How do you grip a helical surface where oily side chains lie among charges? On this target, a lysozyme inhibitor LprI N-terminal domain-containing protein from Pseudoalteromonas, a binder must cover aromatic rings and a methionine while accommodating the acids and bases around them. Our binder is a nanobody, numbered sequentially along its chain. All structures here are computer models, and all outcomes are predicted from them rather than measured.

Target sequence: MAVLKQISTQRVFAGGIKDAAHAEHIAKQAEVAENDYELIFDELEIQALRRALYSKESDYLFFDYMAAVTEFGETSSEAVAAKQAWLTQRNAIKATYTKPE

Starting nanobody: EVQLVESGGGLVQTGDSLRLSCAASGSISSIAAMAWFRQAPGKQRELVARVAGGGTTKYADFAKVRFTISRDTAKQTVYLQMSSLRPEDTAVYYCAVYDGGKLYWGQGTQVTVSS

Structure prediction before any mutation:
Amino acid sequence: MAVLKQISTQRVFAGGIKDAAHAEHIAKQAEVAENDYELIFDELEIQALRRALYSKESDYLFFDYMAAVTEFGETSSEAVAAKQAWLTQRNAIKATYTKPE
Amino acid sequence: EVQLVESGGGLVQTGDSLRLSCAASGSISSIAAMAWFRQAPGKQRELVARVAGGGTTKYADFAKVRFTISRDTAKQTVYLQMSSLRPEDTAVYYCAVYDGGKLYWGQGTQVTVSS
């Protein structure tokens, strides 16, 4: 379960949050502005959210890298670029979520 | 454990069509990236087509006009529709899934195209 942290005060003001719609409802009740809170997930939830994004946004780039290795060779500029594209997207997804402080 | 089962291969004549199917058993993400590869005798295994979790496809140059990759998410199944088959399409066709940082392969299905 996630918690809500108010950005302006850096204080956690709610827990047991399931999703963004739940977060919005609870933040309104707490009189916390829409742009003044963030959802914070525990480590297992971060891993699950990252996995969903990897599946949607980065994992297919691994197949593109494999194709480039076969067609141009592992050390070719094409294969190096494809590998970098895959790792760059994966790293961006990894950076999307943070642990509670 | 994830297992991939290909079907639909066989012996056909030049100009024929075939539809390959690959069903995944076990737990994979409903949006796992899926692909078809092929390996002809004496050659390296090469990508034919892949479909991303978001539905975006990419094809090898030899496949762009004649082959179509699609998926049925509810059945955890990926398809390869092959049209206007040529003798040079003769190969073992492999299904692949990349999910959870792990690459899974099927055992392959033979496609043989006679002239």

At the outset, the binder's Ala33, Ala35, Phe37, Arg50, Ala96, Tyr98 and Leu103 gather around target Phe63, and Arg50 also forms a salt bridge with target Asp64. Each trial modifies the baseline, meaning the best design so far.

What happens with Ala33→Arg in CDR1? Predicted affinity decreases sharply. The alanine fits against target Asp59, Tyr60 and Phe63, whereas the arginine variant cannot be placed reliably. Despite the acid nearby, there is probably too little room for a long cation.

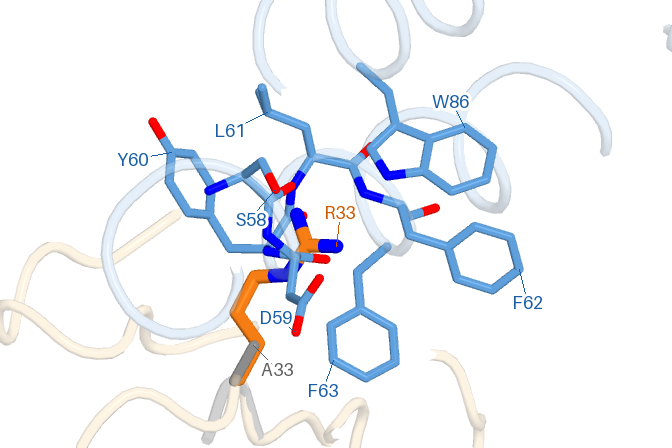
Ala33→Arg laid onto the earlier pose near target Asp59, Tyr60 and Phe63, with the old side chain gray, the new orange and the target blue. Only one of the repeated predictions is pictured each time, with dashes for its possible hydrogen bonds; the discussion ignores those that don't recur across predictions.

How does Gly100→Gln in CDR3 fare? It is predicted to be harmless. Glycine only grazes target Arg51 and Asp59, while glutamine hydrogen-bonds to Arg51 and, through its backbone, to Asp59. The added bonds bring no net gain, so the baseline stays.

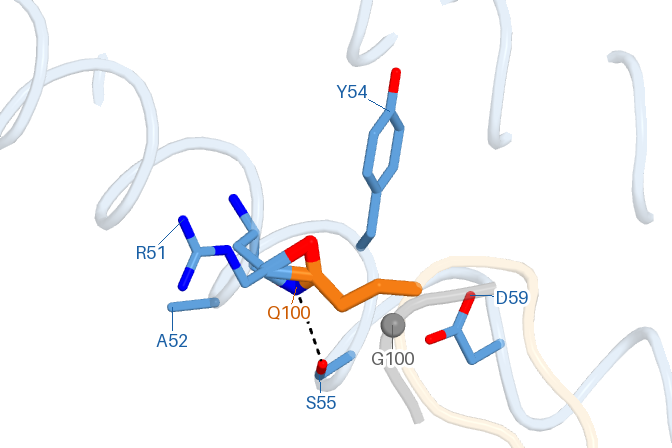
Gly100→Gln beside target Arg51, Ser55 and Asp59.

Does Lys102→Ser in CDR3 matter? Predicted affinity hardly moves, and lysine stays. Neither residue holds a lasting target contact. The neighboring loop backbone gains hydrogen bonds to target Ser55 and Asp59, without evident benefit.

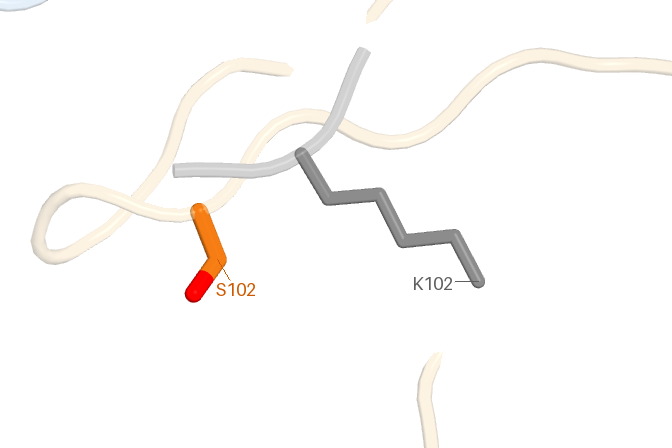
Lys102→Ser, with no target residue close enough to draw.

What about a larger ring in CDR3, Tyr98→Trp? It is predicted to destabilize the complex. Tyrosine rests on target Asp59, Phe62 and Phe63, but with tryptophan the binding arrangement becomes uncertain. The double ring may be too bulky.

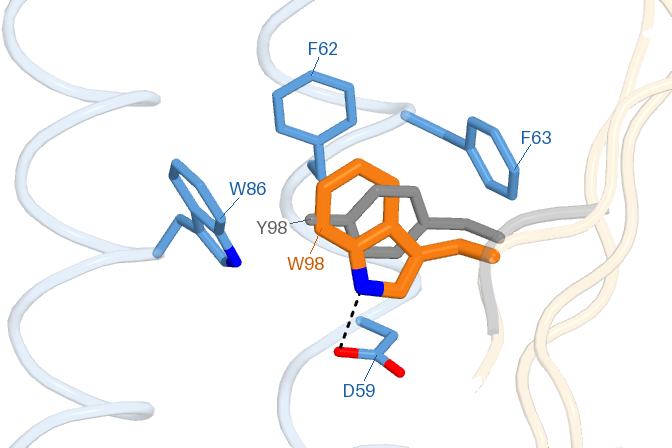
Tyr98→Trp among target Asp59, Phe62, Phe63 and Trp86.

Where does Gly53→Arg in CDR2 lead? The variant comes out behind in the prediction. Glycine skims target Ser55 and Lys56, and no dependable placement emerges with arginine. Crowding or repulsion from Lys56 could be responsible.

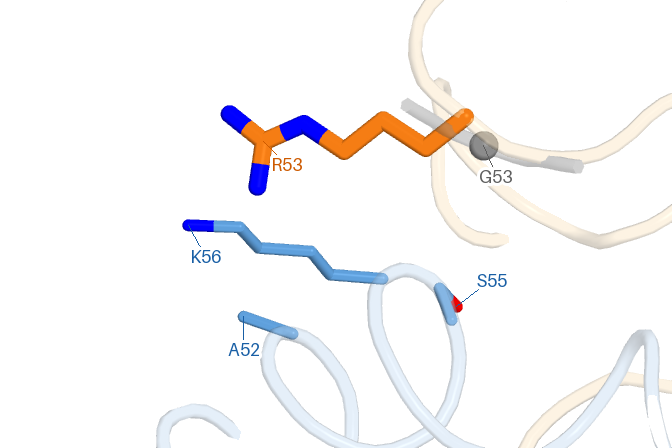
Gly53→Arg near target Ser55 and Lys56.

What does Ser29→Ala/Gly100→Pro/Leu103→Asp do? Predicted affinity decreases. Binder position 29 in CDR1 remains peripheral, proline leans on target Arg51, and position 103 in CDR3 trades target Phe63 and Met66 for Phe62. Putting a charge against this oily patch is plausibly costly, but the trial cannot separate the substitutions.

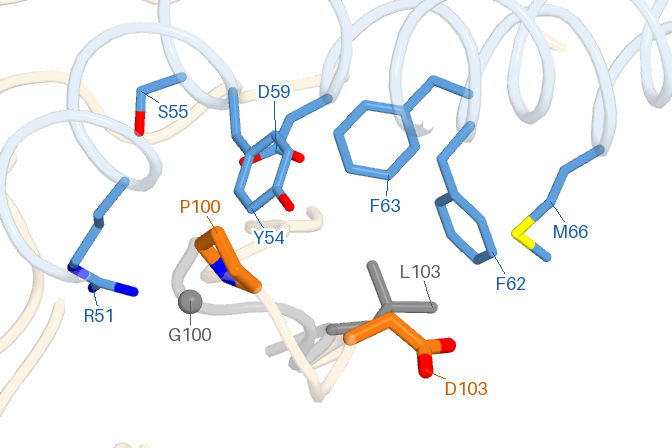
Gly100→Pro/Leu103→Asp with target Arg51, Phe62, Phe63 and Met66.

And if a side chain disappears, with Ala33→Gly? The substitution is predicted to be harmful. Alanine's fit against target Asp59, Tyr60 and Phe63 gives way to an uncertain pose. Since arginine also loses, a methyl group seems well matched to this space.

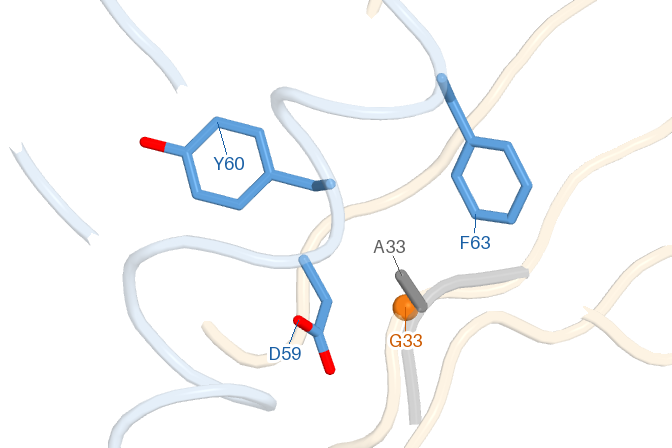
Ala33→Gly beside target Asp59, Tyr60 and Phe63.

What follows from reversing a charge, Lys102→Glu? It is predicted to stabilize the complex, and this becomes the baseline. Lysine has no steady partner, whereas glutamate brushes target Arg51. The backbones of binder Gly100 and Gly101 gain hydrogen bonds to target Ser55 and Asp59, and binder Asp99 no longer sits close to that acid's like charge. Serine produces similar shifts without benefit, so attraction to Arg51 may be what distinguishes glutamate.

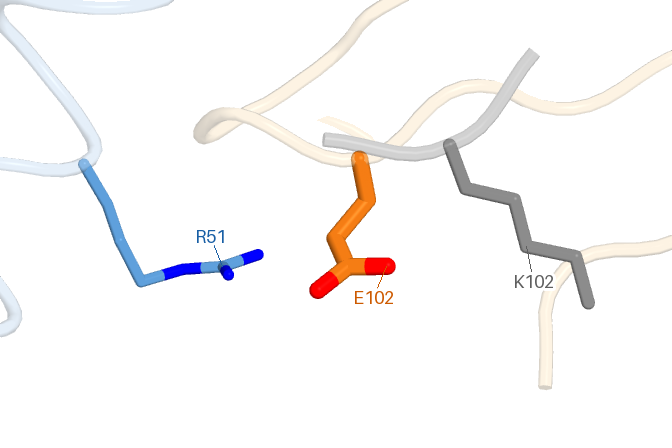
Lys102→Glu near target Arg51.

How does this baseline respond to Gly100→Phe? Predicted affinity decreases steeply. Glycine's backbone hydrogen-bonds to target Arg51, Ser55 and Asp59. Phenylalanine lies against Arg51 but keeps only the Asp59 bond, and binder Gly101 loses its own bond to that acid. The ring seems to disturb the loop's fit.

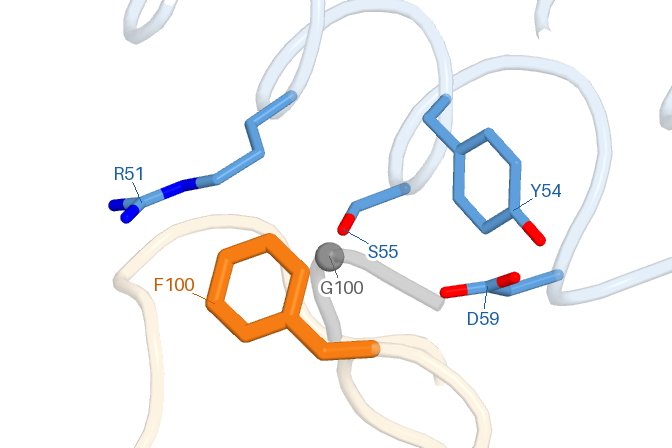
Gly100→Phe beside target Arg51, Ser55 and Asp59.

What comes of Ile31→Asp in CDR1? Predicted affinity increases, and Asp31 joins Glu102 in the baseline. Both isoleucine and aspartate lie against target Ser55 and Lys56. An acid plausibly suits this polar, positive spot better, although no salt bridge appears. Elsewhere, a backbone hydrogen bond to target Thr70 passes from binder Arg45 to Leu47.

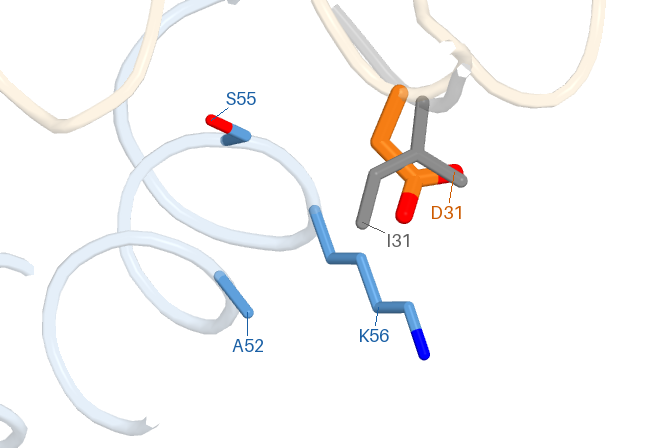
Ile31→Asp against target Ser55 and Lys56.

What is the effect of Gly101→Arg in CDR3? It is predicted to be very harmful. Glycine's backbone hydrogen-bonds to target Asp59 and Arg90, while arginine manages only a glancing contact with target Arg51. The loop probably cannot sit as closely with a side chain here.

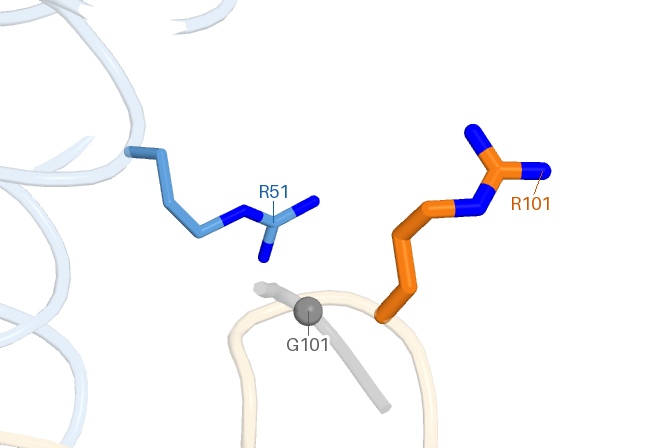
Gly101→Arg near target Arg51, with the old binder laid onto the new pose.

How about Asp31→Glu/Gly100→Ile/Leu103→Gly? The combination comes out far behind in the prediction, with no trustworthy pose. In the baseline, these positions respectively touch target Ser55 and Lys56, bond to Ser55 and Asp59, and cover Phe62 and Phe63. No single substitution can be blamed.

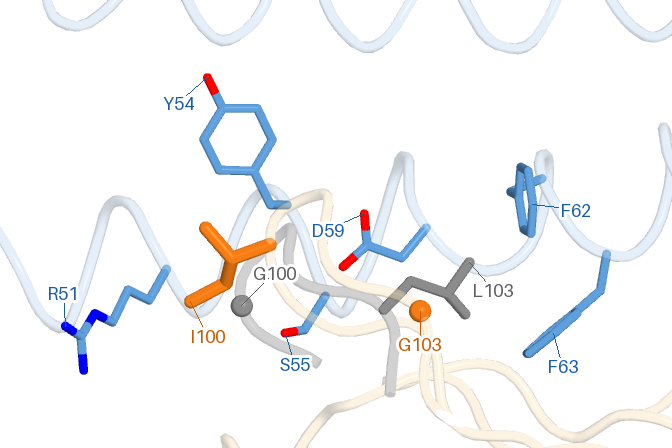
Gly100→Ile/Leu103→Gly with target Ser55, Asp59, Phe62 and Phe63.

Does adding a hydroxyl in CDR3, Ala96→Ser, change anything? It is predicted to be harmless, and the baseline stays. Serine meets target Phe63 as alanine does, suggesting that either small residue fits.

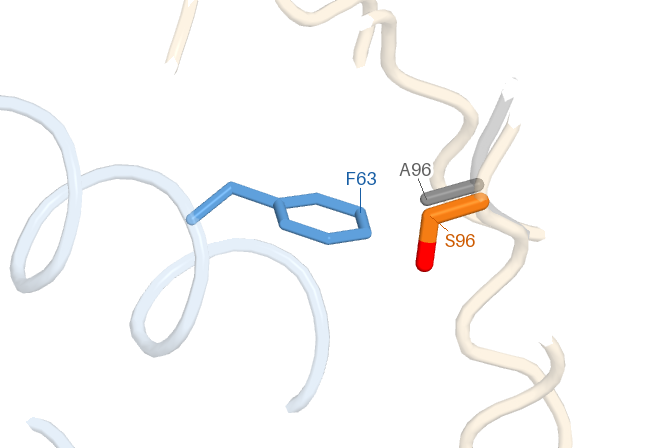
Ala96→Ser next to target Phe63.

What would you expect of Gly100→Asn? Predicted affinity decreases. Asparagine contacts target Arg51 and keeps the backbone bond to Asp59 but loses the one to Ser55, while binder Asp99 again approaches the negative Asp59. Glutamine's neutral result comes from a baseline lacking these bonds, so glycine may matter most once they have formed.

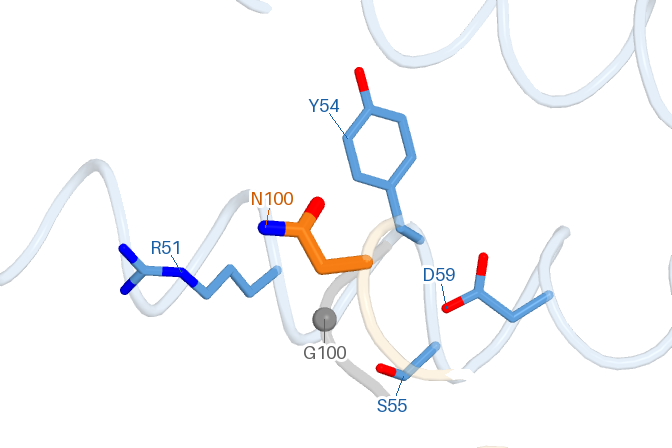
Gly100→Asn beside target Arg51, Ser55 and Asp59.

What if Tyr98→Leu removes the ring? Predicted affinity is about the same, so tyrosine stays. Leucine retains contact with target Asp59, Phe62 and Phe63, though not Trp86. Hydrophobic bulk of a suitable size apparently suffices.

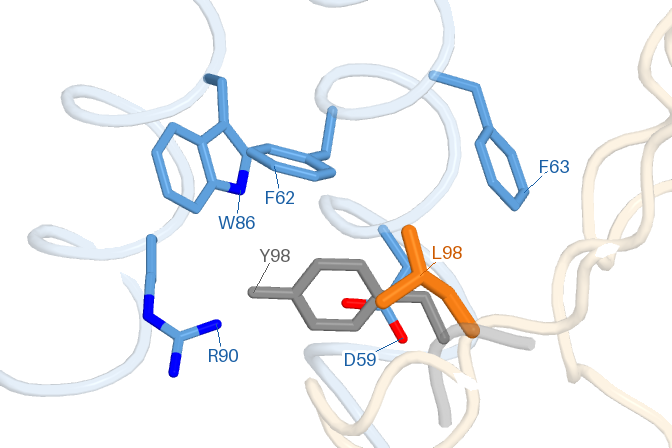
Tyr98→Leu among target Asp59, Phe62, Phe63 and Trp86.

How does Gly101→Ala turn out? It is predicted to destabilize the complex greatly. The backbone bonds to target Asp59 and Arg90 vanish, and alanine finds no lasting partner. Together with the arginine result, this suggests a need for glycine's tiny size or unusual backbone angles.

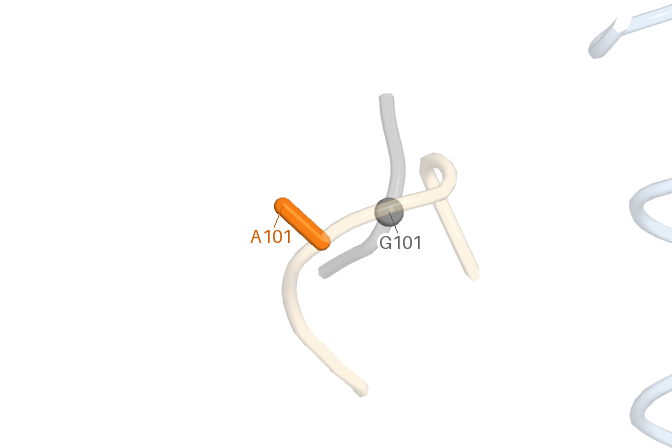
Gly101→Ala, with the old binder laid onto the new pose and no target residue close enough to draw.

What does Arg50→Lys/Val97→Ile/Tyr98→Ile bring? Predicted affinity decreases markedly, and the variant cannot be positioned with confidence. In the baseline, Arg50 in CDR2 pairs with target Asp64, Val97 scarcely reaches target Phe63, and Tyr98 sits among the target's aromatic rings. Which change does the damage is unresolved.

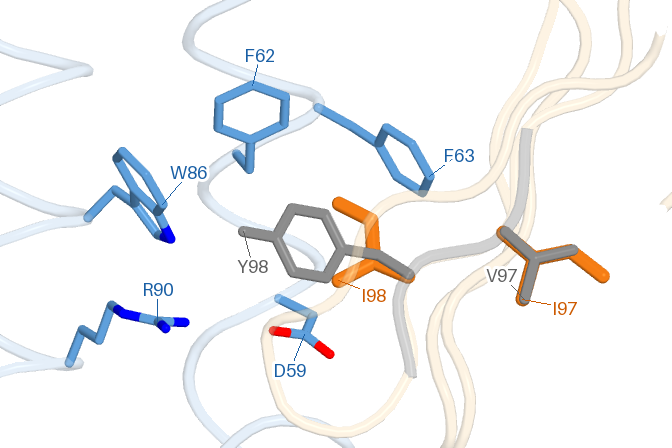
Val97→Ile/Tyr98→Ile near target Phe62, Phe63 and Trp86.

And Arg50→Phe/Ala96→Ser/Tyr98→Phe? This comes out ahead in the prediction and becomes the baseline. Phe50 lies against target Phe63 and Asp64, while binder Lys58 takes over arginine's salt bridge to Asp64. Ser96 and Phe98 keep their predecessors' contacts. A more hydrophobic pocket for Phe63, with the acid still paired, could explain the gain. Only Ala96→Ser has been tried alone, with no clear effect, so the credit belongs to the combination.

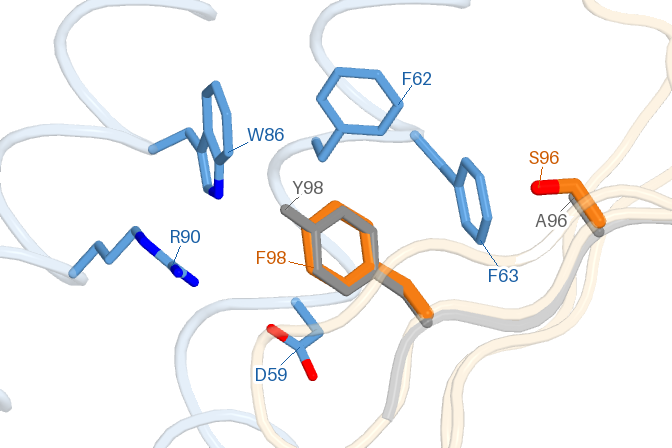
Ala96→Ser/Tyr98→Phe with target Asp59, Phe62, Phe63 and Trp86.

The best design overall therefore carries Ile31→Asp/Arg50→Phe/Ala96→Ser/Tyr98→Phe/Lys102→Glu. It comes out far ahead of the start in the prediction, with moderate confidence in its modelled interface.

Final nanobody: EVQLVESGGGLVQTGDSLRLSCAASGSISSDAAMAWFRQAPGKQRELVAFVAGGGTTKYADFAKVRFTISRDTAKQTVYLQMSSLRPEDTAVYYCSVFDGGELYWGQGTQVTVSS

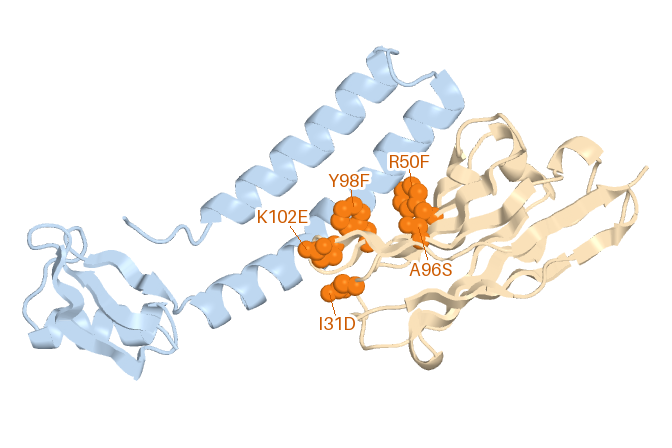
The final complex, with the target pale blue, the binder pale orange and side chains that differ from the start as orange spheres.

What, then, does this target want? The predictions favor a snug, mostly hydrophobic pocket around its Phe63. On the binder, that means small residues at 33, 35 and 96, surrounded by Phe37, Phe50, Leu103 and a moderately sized hydrophobic residue at 98, where tyrosine, leucine and phenylalanine all appear to fit.

Around that core, they favor acids at binder positions 31 and 102, near target Lys56 and Arg51, and the best design keeps a partner for target Asp64 in Lys58. Glycines at 100 and 101 let the CDR3 backbone bond to target Ser55, Asp59 and Arg90. The predictions argue against replacing those glycines once the bonds are in place, and against arginine or glycine at 33, arginine at 53 and tryptophan at 98. More tentatively, since it changes only alongside other positions, they discourage giving up Leu103.